Scientist: The target is a bacterial acylphosphatase, with this sequence: MTTWRWVVEGRVQGVGFRYFTTHAARSLGLRGWVRNRADGTVEIEVTGDASAVARLRLRVEMGPPGAHVSRIEEEALNRQPLDPLTGQPVGEGFGTIR

The starting minibinder is: SERERRERRLYRELVNIFDLYLEDVLGMTDEESKDVLRRFRRVARKYISDKKEALEALTEFISEFLEENGIEYDSFVQMLFESVRSIIENN

Modelled complex:
């Protein structure tokens, strides 16, 4: 089990990035969330099997058609993903926070 | 009951993924999407207790929506159908 926060910079909002990430994370059996931030970035907290997390990281760097990822800030977390609005642990599965 | 909790979770997940597709892929505002979401919710509620019927009805709904709006099949559409199937079949 490994847990990460990623902040994705570039042309990444309004291009299906959250949708793409949610689909990929669910396909990989990962738990966590993705959201758009007010500064134009996409923020992800993800937890699961290390190889699955690494695969998601590669997909996020590639992005969906129409996206352009210029940088990803990464932070390893010593905690499970927390809902950024409530501060509480997220449930099972992977979802979008709006 | 356990069955009712599972059905509510499935319903929420289905609505959430379709809503996200409308917003994040198609760029629809809440106002633009509210009528199609209301119709999607109605179909989901009607069939949620039967996985085969739910999959068939929601697939048909999405196909009709795409055709009515001139939306061509692309990787996002493929992901949408895969998500609906996965949500229904894996729960």

All structures and outcomes here come from computation, not from experiment.

For the first round, what does the binder substitution D24->E do to binding?

Colleague: Predicted binding is greatly reduced. D24, in binder helix 1, hydrogen bonds to the target backbone at G16, F17, R18 and Y19 and forms a salt bridge with R18. Glutamate keeps the salt bridge but loses the hydrogen bonds to G16 and Y19. The charge is the same, so its extra methylene probably spoils a close fit. The starting design remains the baseline.

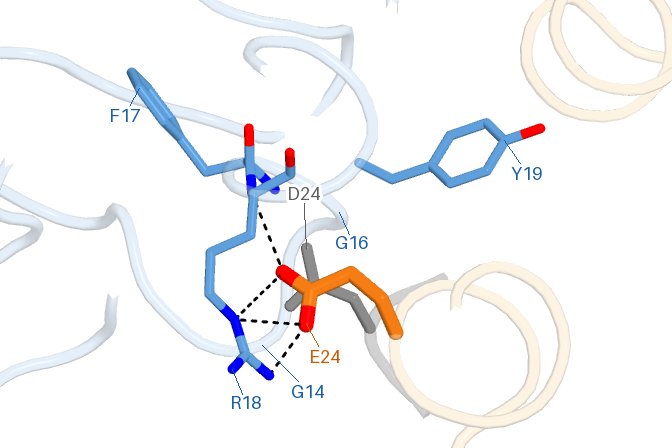
D24->E beside target G16, F17, R18 and Y19, with the old side chain gray, the new one orange and target residues blue. Dashes in these pictures mark polar contacts in a single prediction; a bond that most other predictions lack is treated as absent in the text.

Scientist: Suppose V25->T and M79->H go in together. What happens to binding?

Colleague: It is predicted to decrease. T25 still rests against target Y19, though it is more polar than valine. In helix 4, M79 lies against target Y19, F20 and H23, while histidine misses F20. Either substitution could weaken the nonpolar cover over these rings.

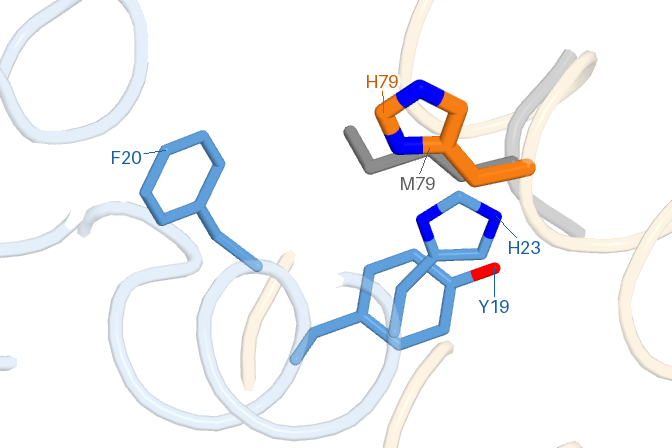
M79->H with target Y19, F20 and H23.

Scientist: Does the variant with D19->P and D30->E lose affinity?

Colleague: Yes, much of its predicted affinity is lost. Binder D19 gives up its salt bridge to target R98, the binder shifts, and its E23 loses R98 too. Proline probably disturbs helix 1, since it cannot donate a backbone hydrogen bond. Position 30, in helix 2, makes no lasting contact either way, but the effects aren't separated here.

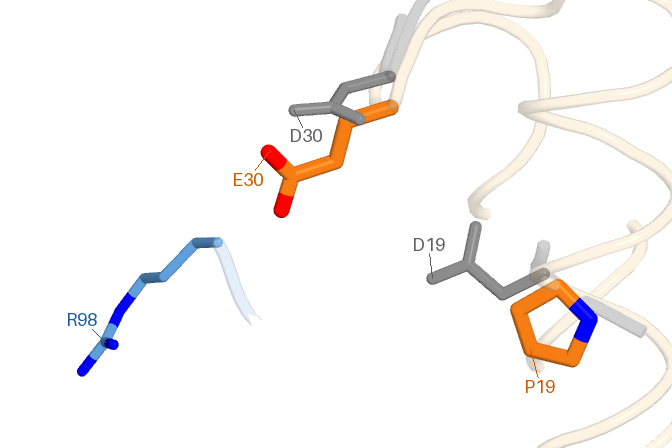
D19->P and D30->E with target R98.

Scientist: Summarise the consequence of L20->D with F76->Q.

Colleague: Sharply reduced binding is predicted. Binder D20 gains a hydrogen bond to target T96 and a salt bridge to R98, but loses leucine's packing against R18. Q76 loses phenylalanine's contacts with target G16 and P64. Other contacts rearrange as well, and the new polar bonds apparently cannot repay the lost hydrophobic packing.

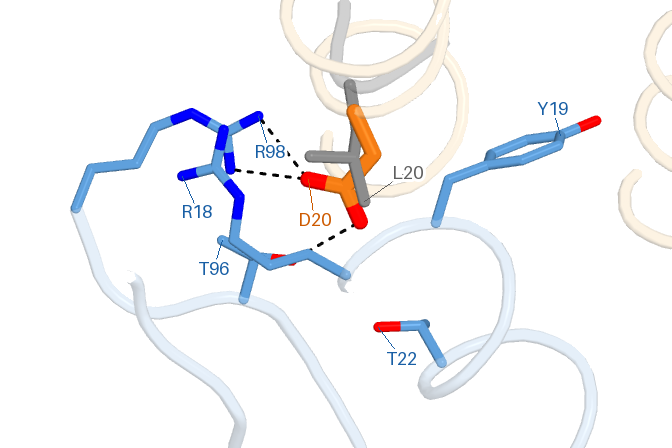
L20->D with target R18, Y19, T96 and R98.

Scientist: What happens with I17->W and V25->K?

Colleague: Modelled binding decreases. In helix 1, tryptophan adds a hydrogen bond to target Y19 and reaches T22 and H23. However, K25 touches target G16 instead of Y19, and binder L20 loses contact with target R18. Those losses may outweigh what the larger ring adds.

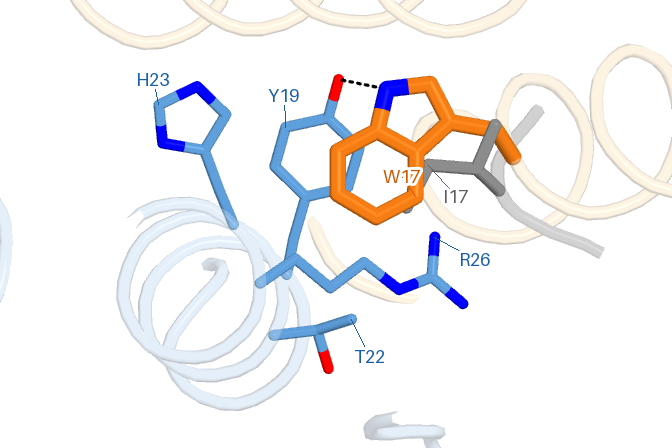
I17->W with target Y19, T22 and H23.

Scientist: Does the variant with E23->D and L80->M lose affinity?

Colleague: No, it gains predicted affinity, and both substitutions enter the baseline. Binder D23 keeps the salt bridges to target R18 and R98. M80 keeps the backbone hydrogen bond to target Y19 and now also packs against that residue. Flexible methionine may fit the ring better, though this round alone cannot assign the credit.

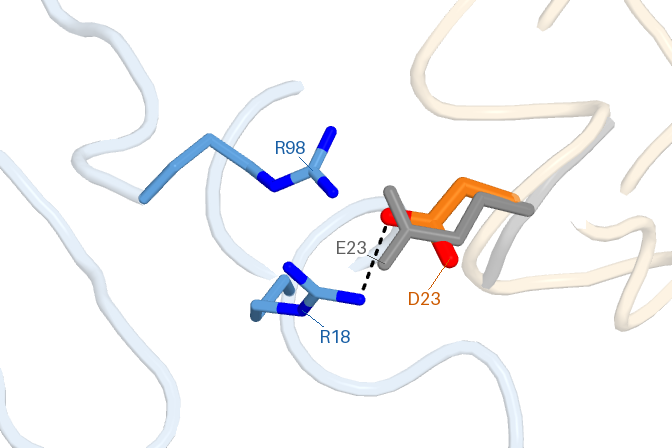
E23->D with target R18 and R98.

Scientist: On that baseline, what is the effect of L20->I with F76->L?

Colleague: Much weaker binding is expected. I20 loses contact with target R18, and L76 loses G16 and P64, while new hydrogen bonds appear elsewhere, to target R26 and H23. Both replacements are hydrophobic, which suggests that shape and reach matter too.

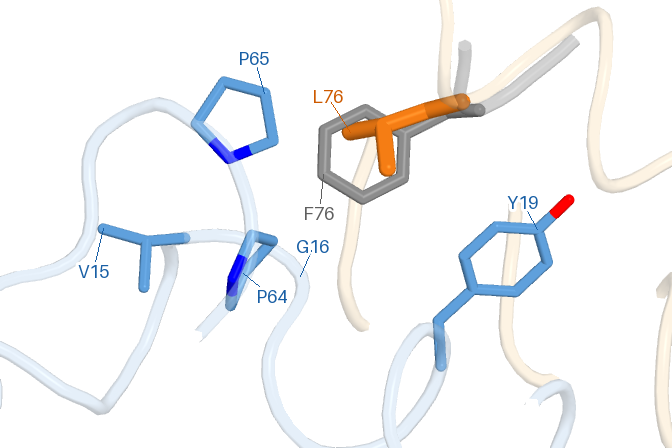
F76->L with target G16, Y19 and P64.

Scientist: If M80->L and S86->E are introduced, what happens?

Colleague: Computed binding decreases. Returning to leucine keeps the backbone hydrogen bond to target Y19 but removes the packing, while E86, further along helix 4, only grazes target S27. That fits a useful role for methionine, although E86 may share the blame.

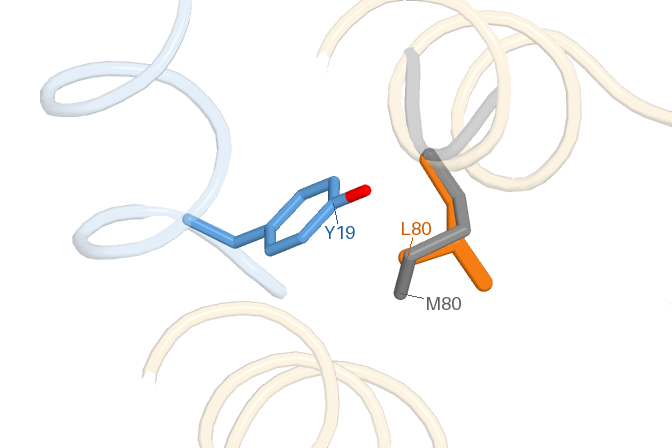
M80->L with target Y19.

Scientist: Does M80->V alone cost affinity?

Colleague: Yes, predicted affinity is lost. Valine keeps both kinds of contact with target Y19, but its neighbours rearrange: binder F76 lets go of Y19, while M79 and S83 gain hydrogen bonds to it. The short, branched side chain may seat helix 4 less well.

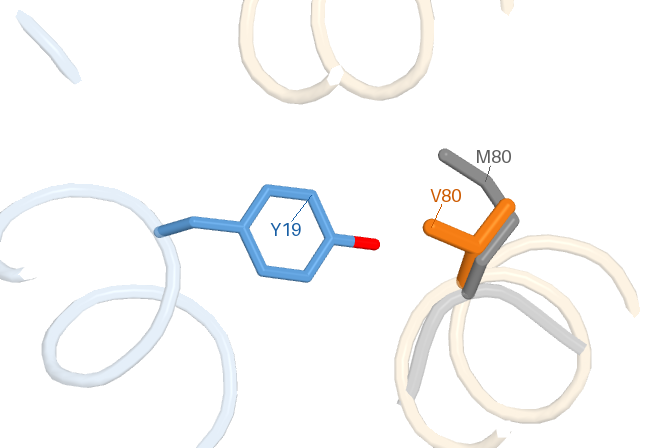
M80->V with target Y19.

Scientist: Sum up the effect of Y21->F.

Colleague: Reduced binding is predicted. Either ring at this helix 1 position leans on target Y19. The binder's hydroxyl seems to matter, but the contacts don't show why.

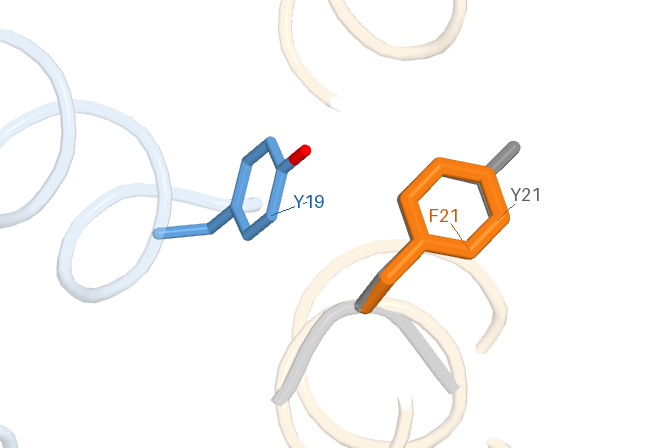
Y21->F with target Y19.

Scientist: What happens with F76->L by itself?

Colleague: Binding is expected to fall. Leucine holds on to target Y19 but no longer reaches the loop residues G16 and P64, which probably need the broader aromatic ring. A salt bridge that this baseline makes between binder D30 and target R98 also disappears. The drop is smaller than when L20->I came along, suggesting that isoleucine carries its own cost.

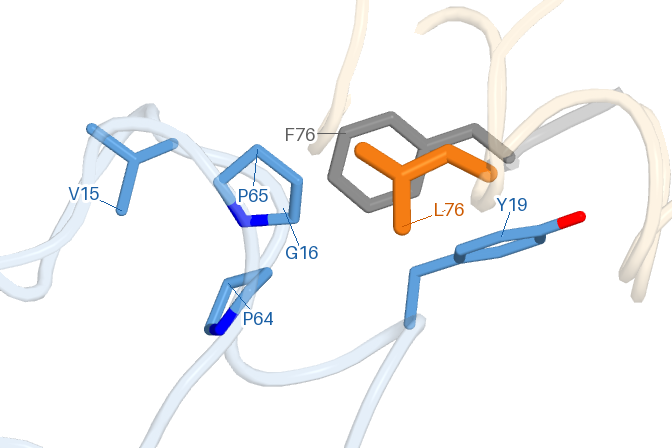
F76->L with target G16, Y19 and P64.

Scientist: Does the A54->L variant lose affinity?

Colleague: No, predicted affinity is about the same, and the baseline keeps alanine. Position 54, in helix 3, has no stable contact with the target in either form. The bridge from binder D30 to target R98 drops out again, with no evident penalty.

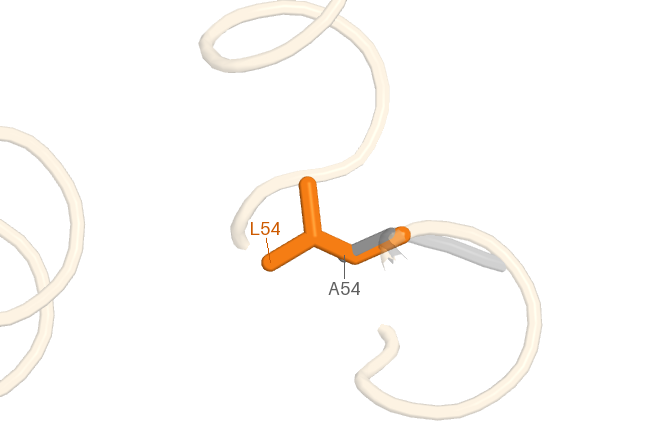
A54->L, with no target residue near enough to be drawn.

Scientist: What is the consequence of D30->E alone?

Colleague: Essentially unaltered binding is predicted, so D30 stays. Glutamate loses the salt bridge to target R98, which therefore looks dispensable, perhaps because binder D19 and D23 already pair with that arginine. This also points to proline as the likelier cause of the earlier loss with D19->P and D30->E.

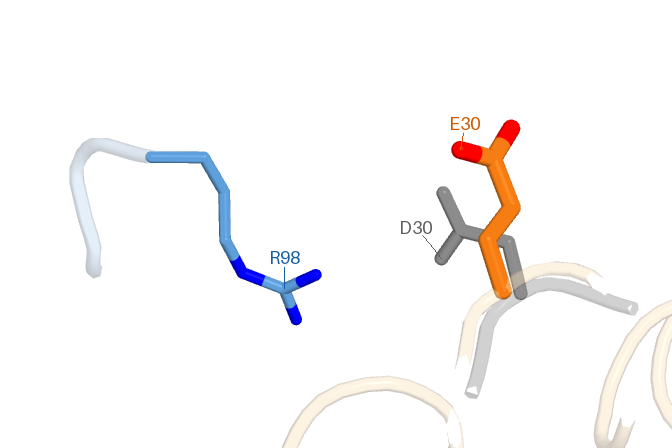
D30->E with target R98.

Scientist: Suppose S83->D goes in. What happens to binding?

Colleague: Predicted binding increases, and D83 joins the baseline. Serine, in helix 4, only brushes target H23. Aspartate sits against H23 and hydrogen bonds to both it and target Y19. A carboxylate suits these two donors, and the gain apparently outweighs binder F76 losing its Y19 contacts and D30 losing its bridge to R98.

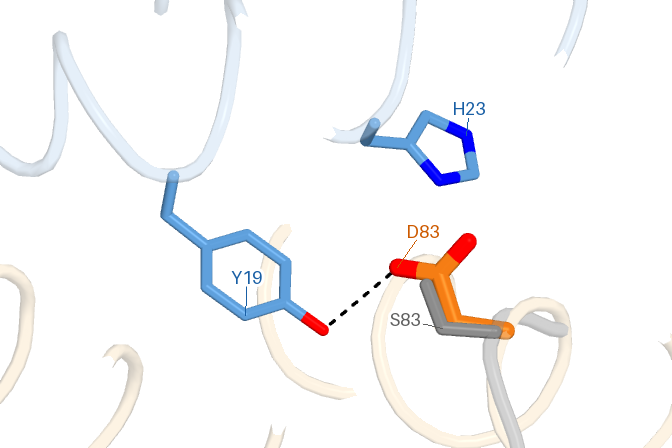
S83->D with target Y19 and H23.

Scientist: Does adding M79->L and E82->K cost affinity?

Colleague: Yes, the computed loss is large. Leucine retains target H23 but misses F20, as histidine did at this position. K82 loses glutamate's faint contact with H23 and puts a positive charge on a binder facing an arginine-bearing site. Either change could contribute.

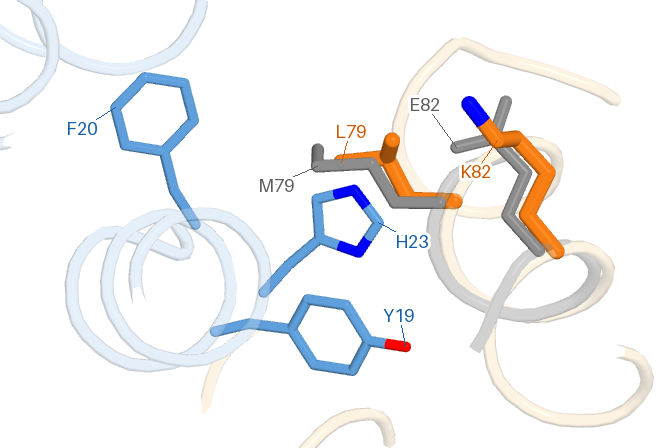
M79->L and E82->K with target Y19, F20 and H23.

Scientist: Summarise the effect of D23->E.

Colleague: Predicted binding is about unchanged, and the baseline keeps D23. Glutamate makes the same salt bridges to target R18 and R98 and adds packing against R98, while binder E82 gains a hydrogen bond to target H23. Either acid seems to serve, which hints that L80->M drove the earlier paired gain, although the baseline has changed since.

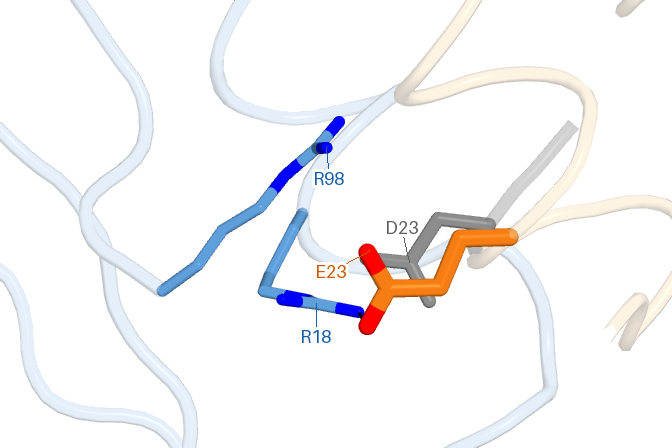
D23->E with target R18 and R98.

Scientist: What happens with D24->A and D83->R?

Colleague: Predicted binding falls steeply. The binder can no longer be placed reliably on the target, so there are no new contacts to interpret. Alanine lacks the carboxylate that engages the target backbone and R18, and arginine puts a long cation where an acid met target Y19 and H23. Both polar anchors are probably compromised, in unknown proportion.

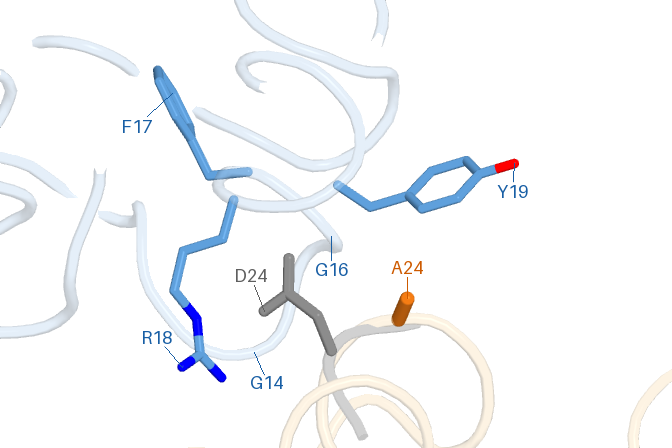
D24->A with target G16, F17, R18 and Y19.

Scientist: Does the variant with V25->I and M80->Q lose affinity?

Colleague: Yes, modelled affinity drops a great deal. Isoleucine still contacts target Y19, and glutamine makes hydrogen bonds to it, whereas M80 only skims it in this baseline. The contacts don't explain the loss. Crowding at position 25 or the cost of burying a polar amide at 80 are possibilities.

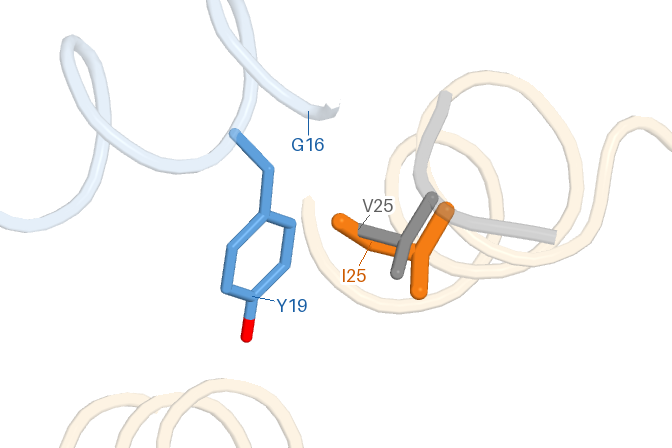
V25->I with target G16 and Y19.

Scientist: What is the consequence of I17->L with L20->H?

Colleague: Greatly reduced binding is predicted. L17 still touches target Y19, while H20 gains a hydrogen bond to target T96 but loses the packing against R18. Binder D23 also loses its bridge to R18, D24 its bond to the target F17 backbone, and D83 its bond to Y19. Histidine may unsettle the surrounding polar network, though L17 could contribute.

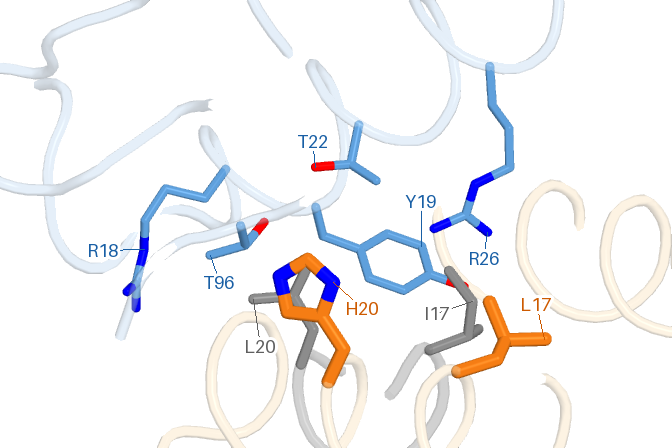
L20->H and I17->L with target R18, Y19 and T96.

Scientist: Which design is best overall?

Colleague: The baseline carrying E23->D, L80->M and S83->D. It is predicted to bind far better than the start, and its interface is modelled with confidence.

Its sequence is: SERERRERRLYRELVNIFDLYLDDVLGMTDEESKDVLRRFRRVARKYISDKKEALEALTEFISEFLEENGIEYDSFVQMMFEDVRSIIENN

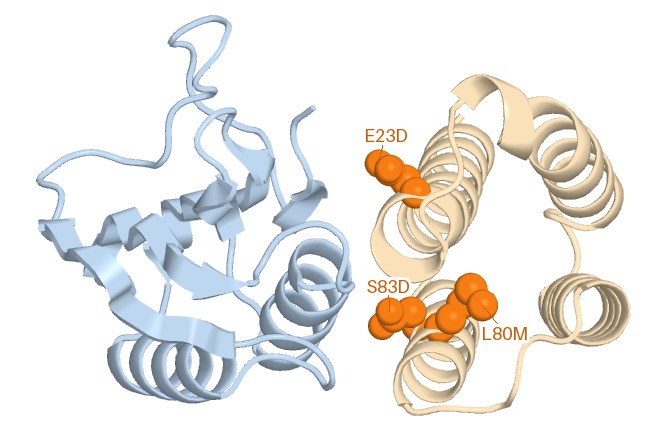
The final complex, with the target pale blue, the binder pale orange and the side chains changed by E23->D, L80->M and S83->D as orange spheres.

Scientist: So what does this target want from a binder?

Colleague: The predictions favor well-placed acids around a hydrophobic cradle for target Y19. On binder helix 1, position 24 prefers aspartate, which fits the backbone at the start of a target helix and pairs with R18. Even glutamate is a poor replacement. Binder D19 and either acid at 23 supply further negative charge for the target's arginines. Binder I17, L20, Y21 and V25 surround target Y19, with tyrosine preferred to phenylalanine at 21. Leucine at 20 also reaches target R18, a contact that every replacement tried there loses.

On helix 4, the predictions favor phenylalanine at 76 against target G16 and P64, methionine at 79 across target F20 and H23, and aspartate at 83 bonding to target Y19 and H23. Methionine is also the best-supported choice at 80, though its direct contact in the final design is slight.

They disfavor proline within helix 1, a smaller side chain at 76, polar replacements for the hydrophobic contact residues, and positive charges at 25, 82 or 83. Much of that evidence comes from paired substitutions, so it is less certain for any single position. An extra hydrogen bond or salt bridge is no guarantee of better predicted binding, especially when hydrophobic packing is given up to make it.